# A nanobody against a Bacillota HTH-like domain

The surface this nanobody covered was mostly helical, with acidic glutamates set among hydrophobic and aromatic side chains. It belonged to an HTH-like domain-containing protein from Bacillota. Every structure and binding outcome here came from prediction, and nothing was measured.

Target sequence: MAEYELGMALREAYNNAKRNEIAMSVHLFGIEHGEEILANHYNIQEIARISGIGQSYGVEVSKGVKLSRFVELKKNQL

Starting nanobody: DVQLVESGGGLVQPGGSLRLSCAASESISRFYLMAWYRQGPGEQRELVAVILRSGSTNYADSVKGRFTISRDNAKNMVYLLMSNLRPEDTAVYYCNRGPSRPWGQGTQVTVSS

In silico complex, binder last:
Amino acid sequence: MAEYELGMALREAYNNAKRNEIAMSVHLFGIEHGEEILANHYNIQEIARISGIGQSYGVEVSKGVKLSRFVELKKNQL
Amino acid sequence: DVQLVESGGGLVQPGGSLRLSCAASESISRFYLMAWYRQGPGEQRELVAVILRSGSTNYADSVKGRFTISRDNAKNMVYLLMSNLRPEDTAVYYCNRGPSRPWGQGTQVTVSS
């Protein structure tokens, strides 16, 4: 299930974040995976639910996904 | 996007072992996950194993205890060590960094007595 893998990746982004950079790290996840989420119509709230980081973070993922249409990550970030 | 090339497949008897390799064209250390998938004859592609950036792993129930995913960030390689192979493991195996990213050619594993 595609949301399953993306949920694991989202949890990884969350767990590796510094405490005061959690929202930023979730946004970066959304930017990194946004094209694939949009193209395949994956359910962002399901990704957040599977990740276990708190379903309210679906909003923050969505912000990153929306940004992915306009920005991309620098190659040596993360 | 990163180019991923799978290798190491072949014909093996039931109970045998193989190690698959996945060579990446750029650093894999930044990816949140790397994964192996497989597609058997007439079947849909299914997730086999995941390794997260932290090193944590996850496996499909059908391969738990028999397959091991690992990676070498210095060499930009991901591996799948397959042990105690069964005819049901016959498939083309693919590596990828996300469920819908472009797929490589894969590597054929055939388990036949």
């Amino acid at each position: 299930m595609a949301e399953y893998e993306l949920g694991m990746a989202l949890r990884e982004a969350y767990n590796n974040a510094k405490r005061n950079e959690i929202a930023m790290s979730v946004h970066l996840f959304g930017i990194e995976h946004g094209e694939e989420i949009l193209a395949n119509h994956y359910n962002i709230q399901e990704i957040a639910r599977i990740s276990g980081i708190g379903q309210s973070y679906g909003v923050e993922v969505s912000k990153g996904v929306k940004l992915s249409r306009f920005v991309e990550l620098k190659k040596n970030q993360l | 996007d990163v180019q991923l090339v799978e290798s190491g497949g072949g014909l093996v008897q039931p109970g045998g072992s193989l190690r698959l390799s996945c060579a990446a064209s750029e650093s894999i250390s930044r990816f949140y996950l790397m994964a192996w998938y497989r597609q058997g004859p007439g079947e849909q592609r299914e997730l086999v194993a995941v390794i997260l950036r932290s090193g944590s792993t996850n496996y499909a129930d059908s391969v738990k205890g028999r397959f091991t995913i690992s990676r070498d960030n210095a060499k930009n390689m991901v591996y799948l060590l397959m042990s105690n192979l069964r005819p049901e493991d016959t498939a083309v195996y693919y590596c990828n960094r996300g469920p819908s990213r472009p797929w490589g050619q894969g590597t054929q594993v055939t388990v036949s007595s």

Numbering runs sequentially along each chain, without an antibody scheme. Substitutions were always in the nanobody, and the residues they contacted were the target's. Each candidate was compared with the parent sequence, the best design up to that point.

## 1. G98K

Gly98, in CDR3, only grazed the target's Glu36. With lysine there, predicted binding was much weaker, and no reliable pose emerged. Despite the nearby acid, the loop may have needed glycine's small size or flexibility.

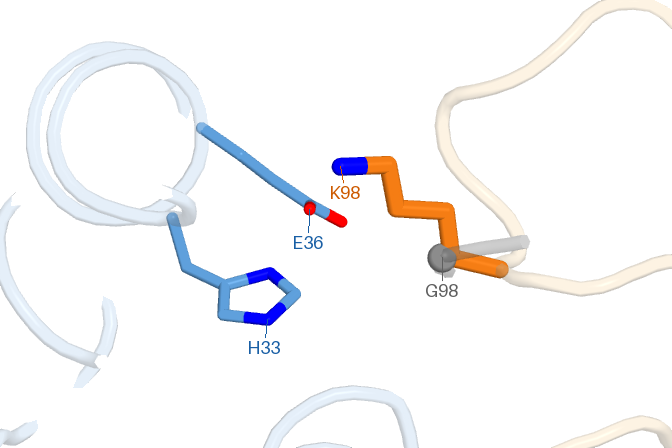
G98K beside His33 and Glu36, with the old side chain gray, the new one orange and target residues blue. The close-ups each come from a single predicted structure, whose polar contacts are dashed; the text goes by what most predictions agree on, which may be fewer bonds.

## 2. L52N

Leu52, in CDR2, lay against the target's Glu12. Asparagine made predicted binding far weaker and left the placement uncertain. A polar amide probably could not replace leucine's hydrophobic packing.

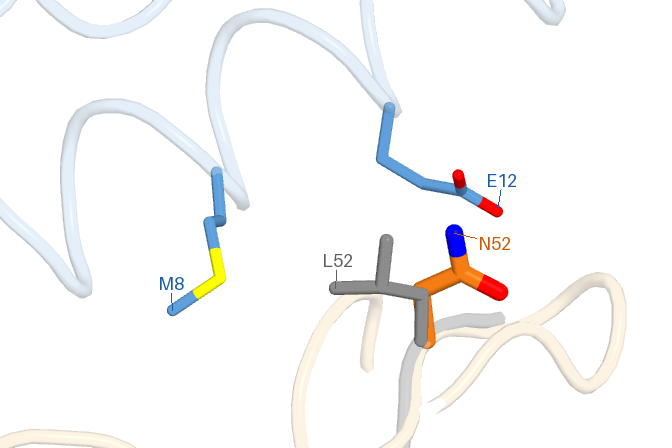
L52N overlaid on the parent's pose, with Met8 and Glu12.

## 3. Y32V, R97S, S100F

In CDR1, Tyr32 rested on the target's Ala9, Ala13, Phe29, Glu32 and His33. In CDR3, Arg97 formed a salt bridge with Glu32, while Ser100 hydrogen-bonded to Glu36, Asn40 and Tyr42.

Predicted binding fell sharply, with no dependable pose. Losing a ring and a charge together could explain this, though no substitution could be singled out.

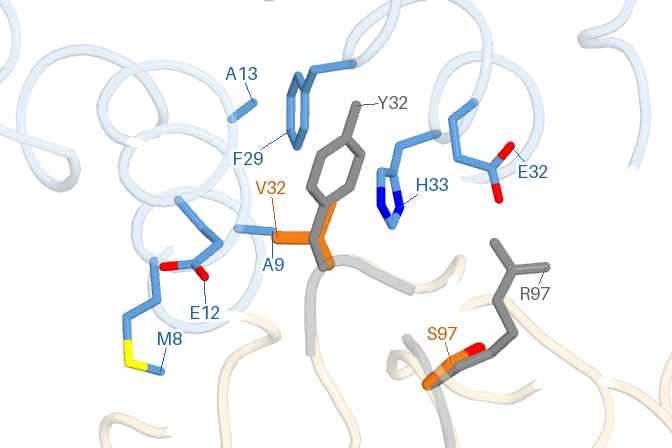
Y32V and R97S overlaid on the parent's pose, near Phe29, Glu32 and His33.

## 4. S54Y

Ser54, in CDR2, hydrogen-bonded to the target's Glu12 through its backbone and side chain. Tyrosine gave stronger predicted binding and became part of the parent sequence.

The backbone bond survived, the ring settled against Glu12 and Asn16, and the nanobody's Gly55 added a backbone bond to Glu12. The extra covered surface probably outweighed the lost serine bond.

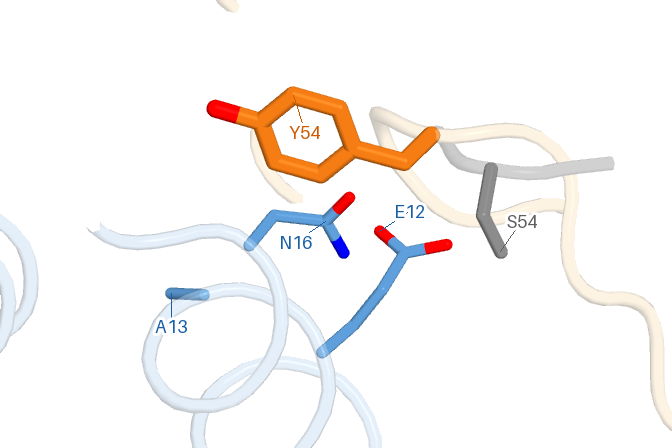
S54Y with Glu12, Ala13 and Asn16.

## 5. L33T, L52I, S100G

Leu33, in CDR1, touched the target's Ala9, and Leu52 now covered Met8, Ala9 and Glu12. Ser100 bonded to Glu36 and Tyr42.

This candidate was much weaker in predicted binding and had no trustworthy pose. Branching close to the backbone may have spoiled the fit at the leucine positions, but glycine could also have unsettled CDR3.

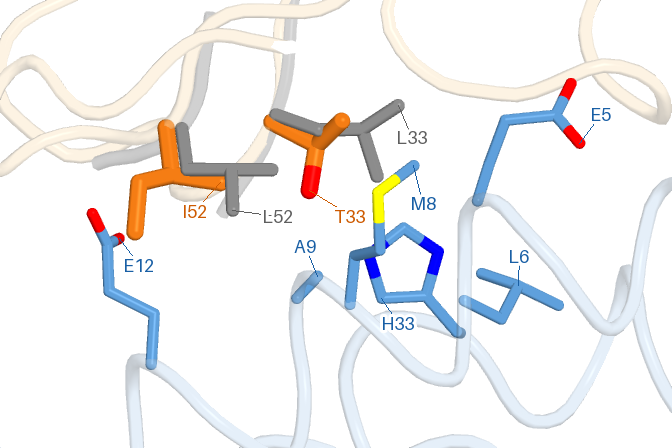
L52I and L33T overlaid on the parent's pose, near Met8, Ala9 and Glu12.

## 6. S100F

Here Ser100, with its bonds to the target's Glu36 and Tyr42, was replaced alone. Predicted binding weakened.

Phenylalanine leaned on Asn40 and Tyr42 but lost those bonds, and the nanobody's framework Tyr37 let go of Glu5. In this version of the loop, the packing apparently did not repay the losses.

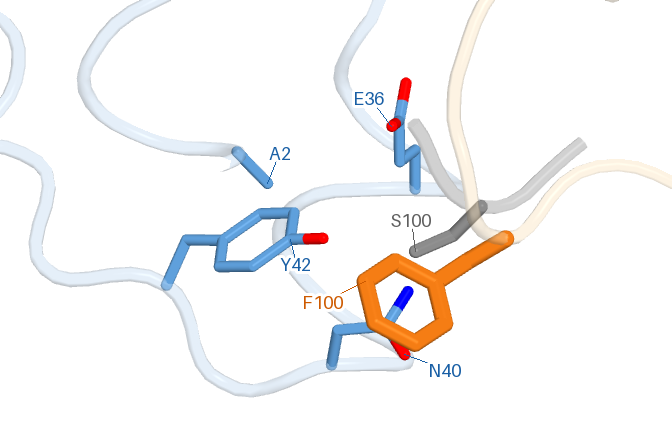
S100F with Glu36, Asn40 and Tyr42.

## 7. Y32F, S56T, P99Y

Tyr32 sat against the target's Ala13, Leu28, Phe29, Glu32 and His33, also bonding to the Phe29 backbone. Ser56, in CDR2, hydrogen-bonded to Glu12, and Pro99, in CDR3, touched Ala2, Leu6 and Glu36.

Together the substitutions strengthened predicted binding, and all were carried forward. Phe32 kept the ring packing, Thr56 only brushed Glu12, and Tyr99 made backbone hydrogen bonds to Glu36 and Asn40. Unlike proline, tyrosine has a backbone NH to donate, which may have helped, though its contribution was not isolated.

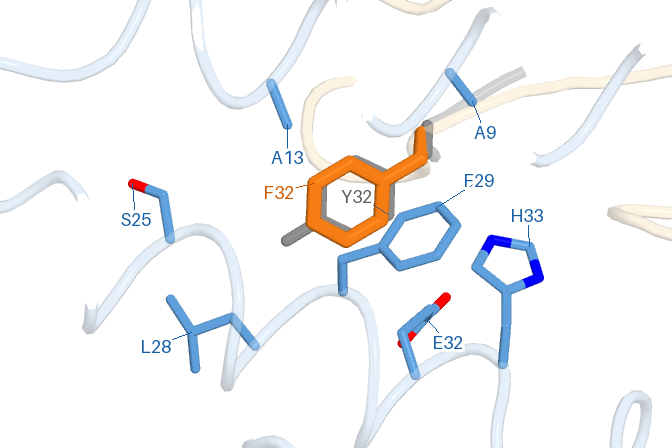
Y32F among Ala13, Leu28, Phe29, Glu32 and His33.

## 8. S29Q, S100F, R101A

Ser29, in CDR1, had no lasting contact. In CDR3, Ser100 now lay against the target's Glu36, and Arg101 paired with Glu35. Predicted binding was essentially unchanged, so the parent sequence stayed.

Gln29 skimmed Leu78, Phe100 packed against His33 and Glu36, and Ala101 held no steady contact. New packing may have offset the lost salt bridge.

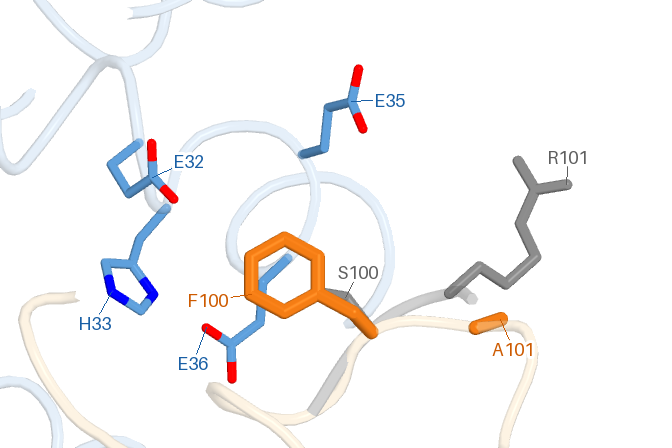
S100F and R101A with His33, Glu35 and Glu36.

## 9. F32Y, Y54S, Y99P

These substitutions restored starting residues. Phe32 occupied the patch around the target's Phe29, Tyr54 covered Glu12 and Asn16, and Tyr99 bonded to Glu36 and Asn40.

Much weaker predicted binding followed. Older contacts returned, including the nanobody's Tyr37 bond to Glu5, but they apparently could not replace the packing on Asn16 and the backbone bonds from position 99.

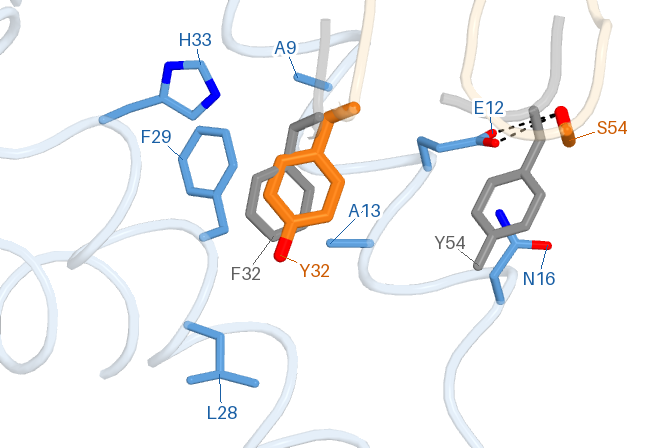
F32Y and Y54S near Glu12, Asn16 and Phe29.

## 10. R53K, S100F, R101A

Arg53, in CDR2, held the target's Glu12 through its backbone. Ser100 touched Glu36, and Arg101 formed its salt bridge with Glu35. Predicted binding came out stronger, and this candidate became the parent sequence.

Lys53 kept the backbone bond, Phe100 met His33 and Glu36, and the salt bridge disappeared. Candidate 8 had the same CDR3, so the difference lay in gaining Lys53 or keeping Ser29, and the contacts did not explain it. Phe100 sat differently than in candidate 6, perhaps because its neighbours had changed.

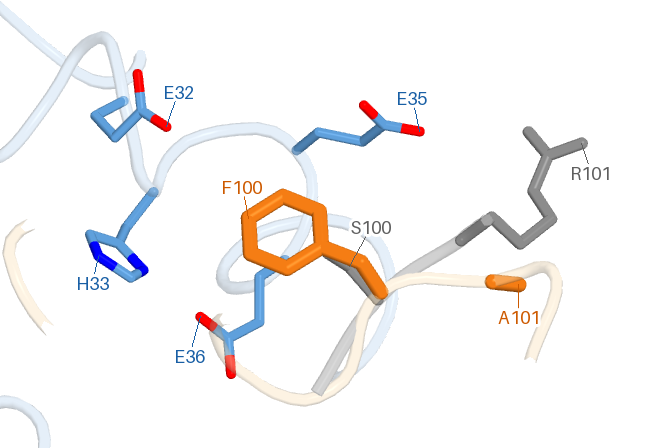
S100F and R101A beside Glu32, His33, Glu35 and Glu36.

## 11. E26W, S29F, F31H

In CDR1, Glu26 lay against the target's Lys75, Ser29 grazed Gln77 and Leu78, and Phe31 lightly touched Glu32. The candidate's predicted binding was far weaker.

His31 bonded to Glu32 and packed on Leu73, but the new rings at 26 and 29 found little to hold. The nanobody's Arg30 lost its salt bridge to Glu32, and Phe32 left Ala13 and Leu28. CDR1 seemed to have traded central contacts for peripheral ones.

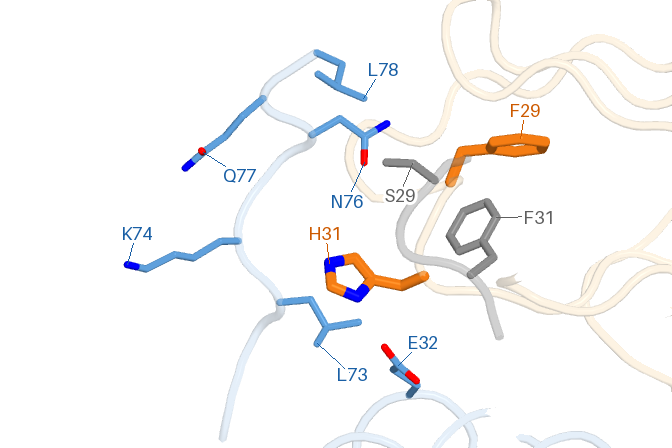
F31H and S29F with Glu32, Leu73, Gln77 and Leu78.

## 12. F100K

Phe100 rested on the target's His33 and Glu36. Lysine weakened predicted binding greatly, even though it formed a salt bridge with Glu35 and still touched Glu36. The contact with His33 was gone, suggesting that ring packing was worth more here than a charge pair.

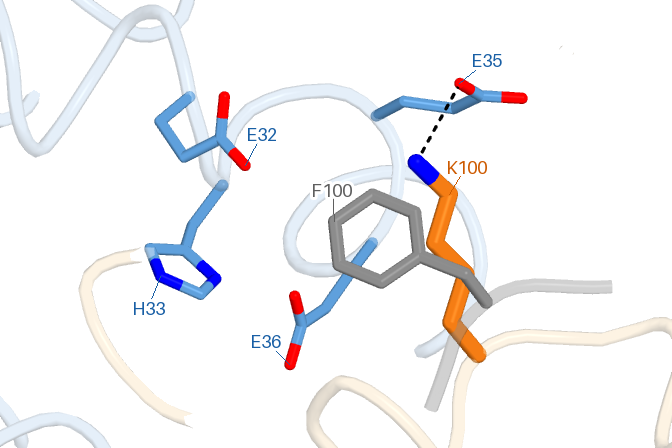
F100K with His33, Glu35 and Glu36.

## 13. F32I, R97K, Y99M

Phe32 covered the patch around the target's Phe29, Arg97 paired with Glu32, and Tyr99 touched Ala2 while bonding to Glu36 and Asn40.

Predicted binding dropped steeply, and no convincing pose was found. Hydrophobicity and charge were broadly preserved, so the shapes of the rings or of arginine may have mattered.

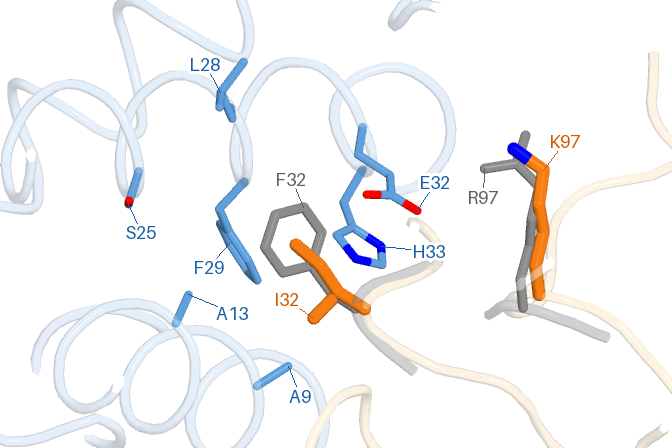
F32I and R97K near Leu28, Phe29, Glu32 and His33.

## 14. F31W, K53L, T56V

Phe31 just reached the target's Glu32. Lys53 bonded to Glu12 through its backbone, and Thr56 now did so through both backbone and side chain.

The result was much weaker predicted binding and an unresolved pose. Removing a positive charge and a hydroxyl near Glu12 was a plausible cause, although the bulky tryptophan could have contributed.

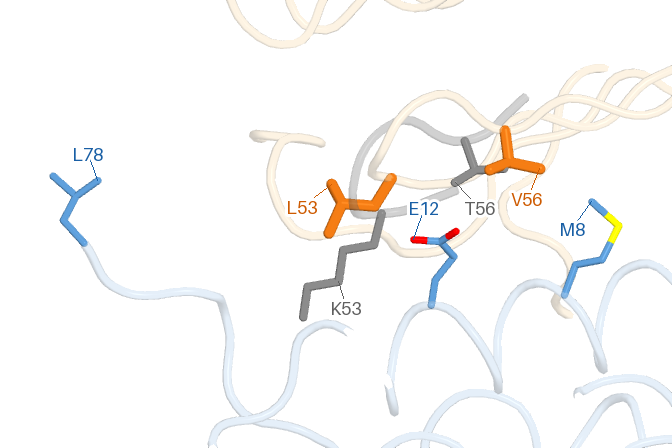
T56V and K53L with Met8, Glu12 and Leu78.

## 15. Y54S

Tyr54 packed against the target's Glu12 and Asn16, with a backbone bond to Glu12. Returning it alone to serine left predicted binding far weaker, with no reliable pose. In agreement with candidate 4, the ring appeared to help hold CDR2 in place.

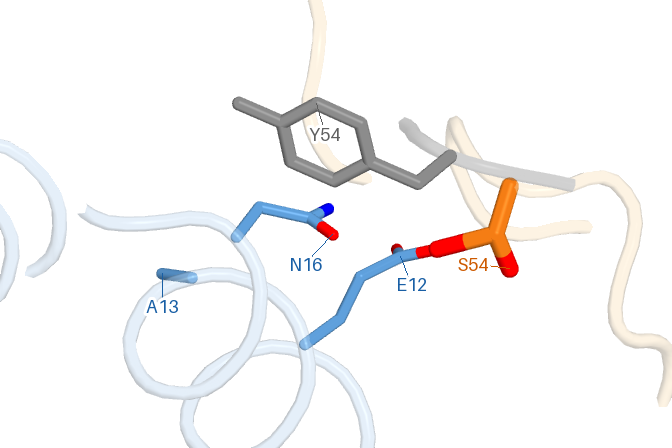
Y54S with Glu12, Ala13 and Asn16.

## 16. L52D

Leu52 nestled against the target's Met8, Ala9 and Glu12. With aspartate, predicted binding was much weaker and the placement doubtful. Like asparagine, it probably gave up hydrophobic packing, and its charge may also have repelled Glu12.

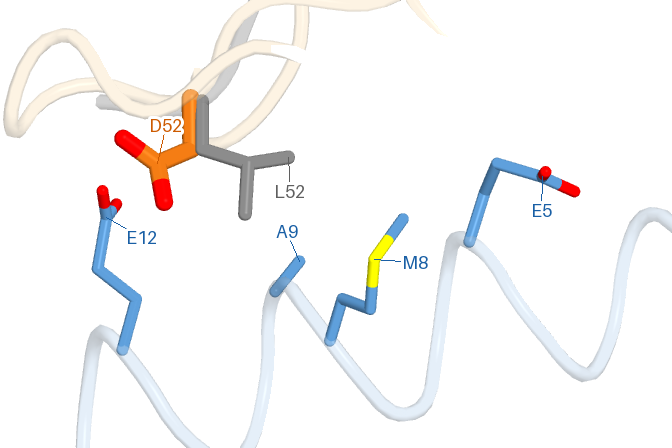
L52D overlaid on the parent's pose, with Met8, Ala9 and Glu12.

## 17. L33S, V50S, T56H

Leu33 touched the target's His33, while in CDR2 Val50 brushed Glu5 and Met8, and Thr56 bonded to Glu12.

Far weaker predicted binding resulted, without a credible pose. The serines may have stripped away hydrophobic support, or histidine may have disturbed the bonds to Glu12.

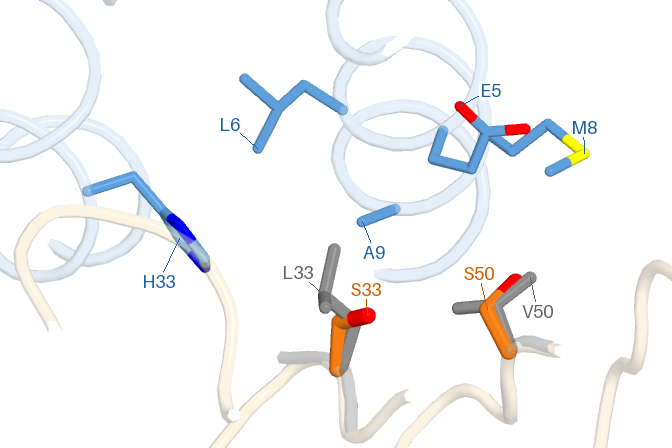
L33S and V50S overlaid on the parent's pose, near Glu5, Met8 and His33.

## The best design and what this target wants

Candidate 10 was the best overall, carrying Y32F, R53K, S54Y, S56T, P99Y, S100F and R101A. Its modelled interface was confident, and its predicted binding was much stronger than the starting nanobody's.

Final sequence: DVQLVESGGGLVQPGGSLRLSCAASESISRFFLMAWYRQGPGEQRELVAVILKYGTTNYADSVKGRFTISRDNAKNMVYLLMSNLRPEDTAVYYCNRGYFAPWGQGTQVTVSS

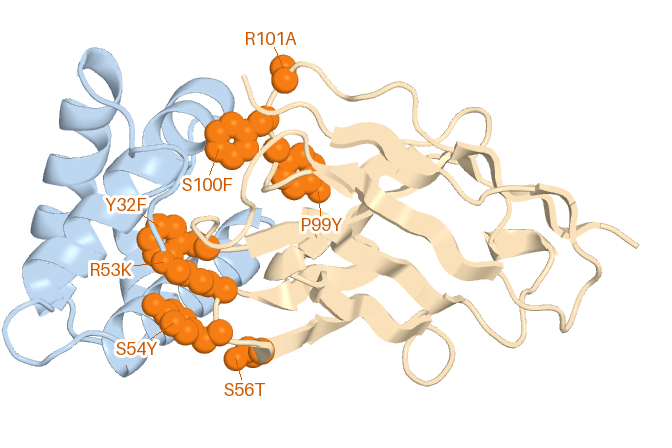
The final complex, with the target pale blue, the nanobody pale orange and side chains changed from the start as orange spheres.

The predictions favored a CDR2 that surrounded the target's Glu12 with backbone hydrogen bonds from positions 53 to 56, aided by a hydroxyl at 56. Single substitutions gave the clearest support to hydrophobic Leu52 against Met8 and Ala9, and aromatic Tyr54 against Asn16.

Elsewhere, the favored nanobody placed an aromatic ring at 32 on the target's Phe29 patch, with Arg30 and Arg97 pairing with Glu32. Its Tyr99 backbone bonded to Glu36 and Asn40. These preferences were less certain, since those residues were never varied alone. Phenylalanine at 100 suited His33 and Glu36, but was favored only in the remodelled CDR3.

The predictions argued against polar or acidic replacements for Leu52, a return to serine at 54, and lysine at 98 or 100. Acidic as this surface was, they favored close packing and backbone hydrogen bonds over simply adding positive charge.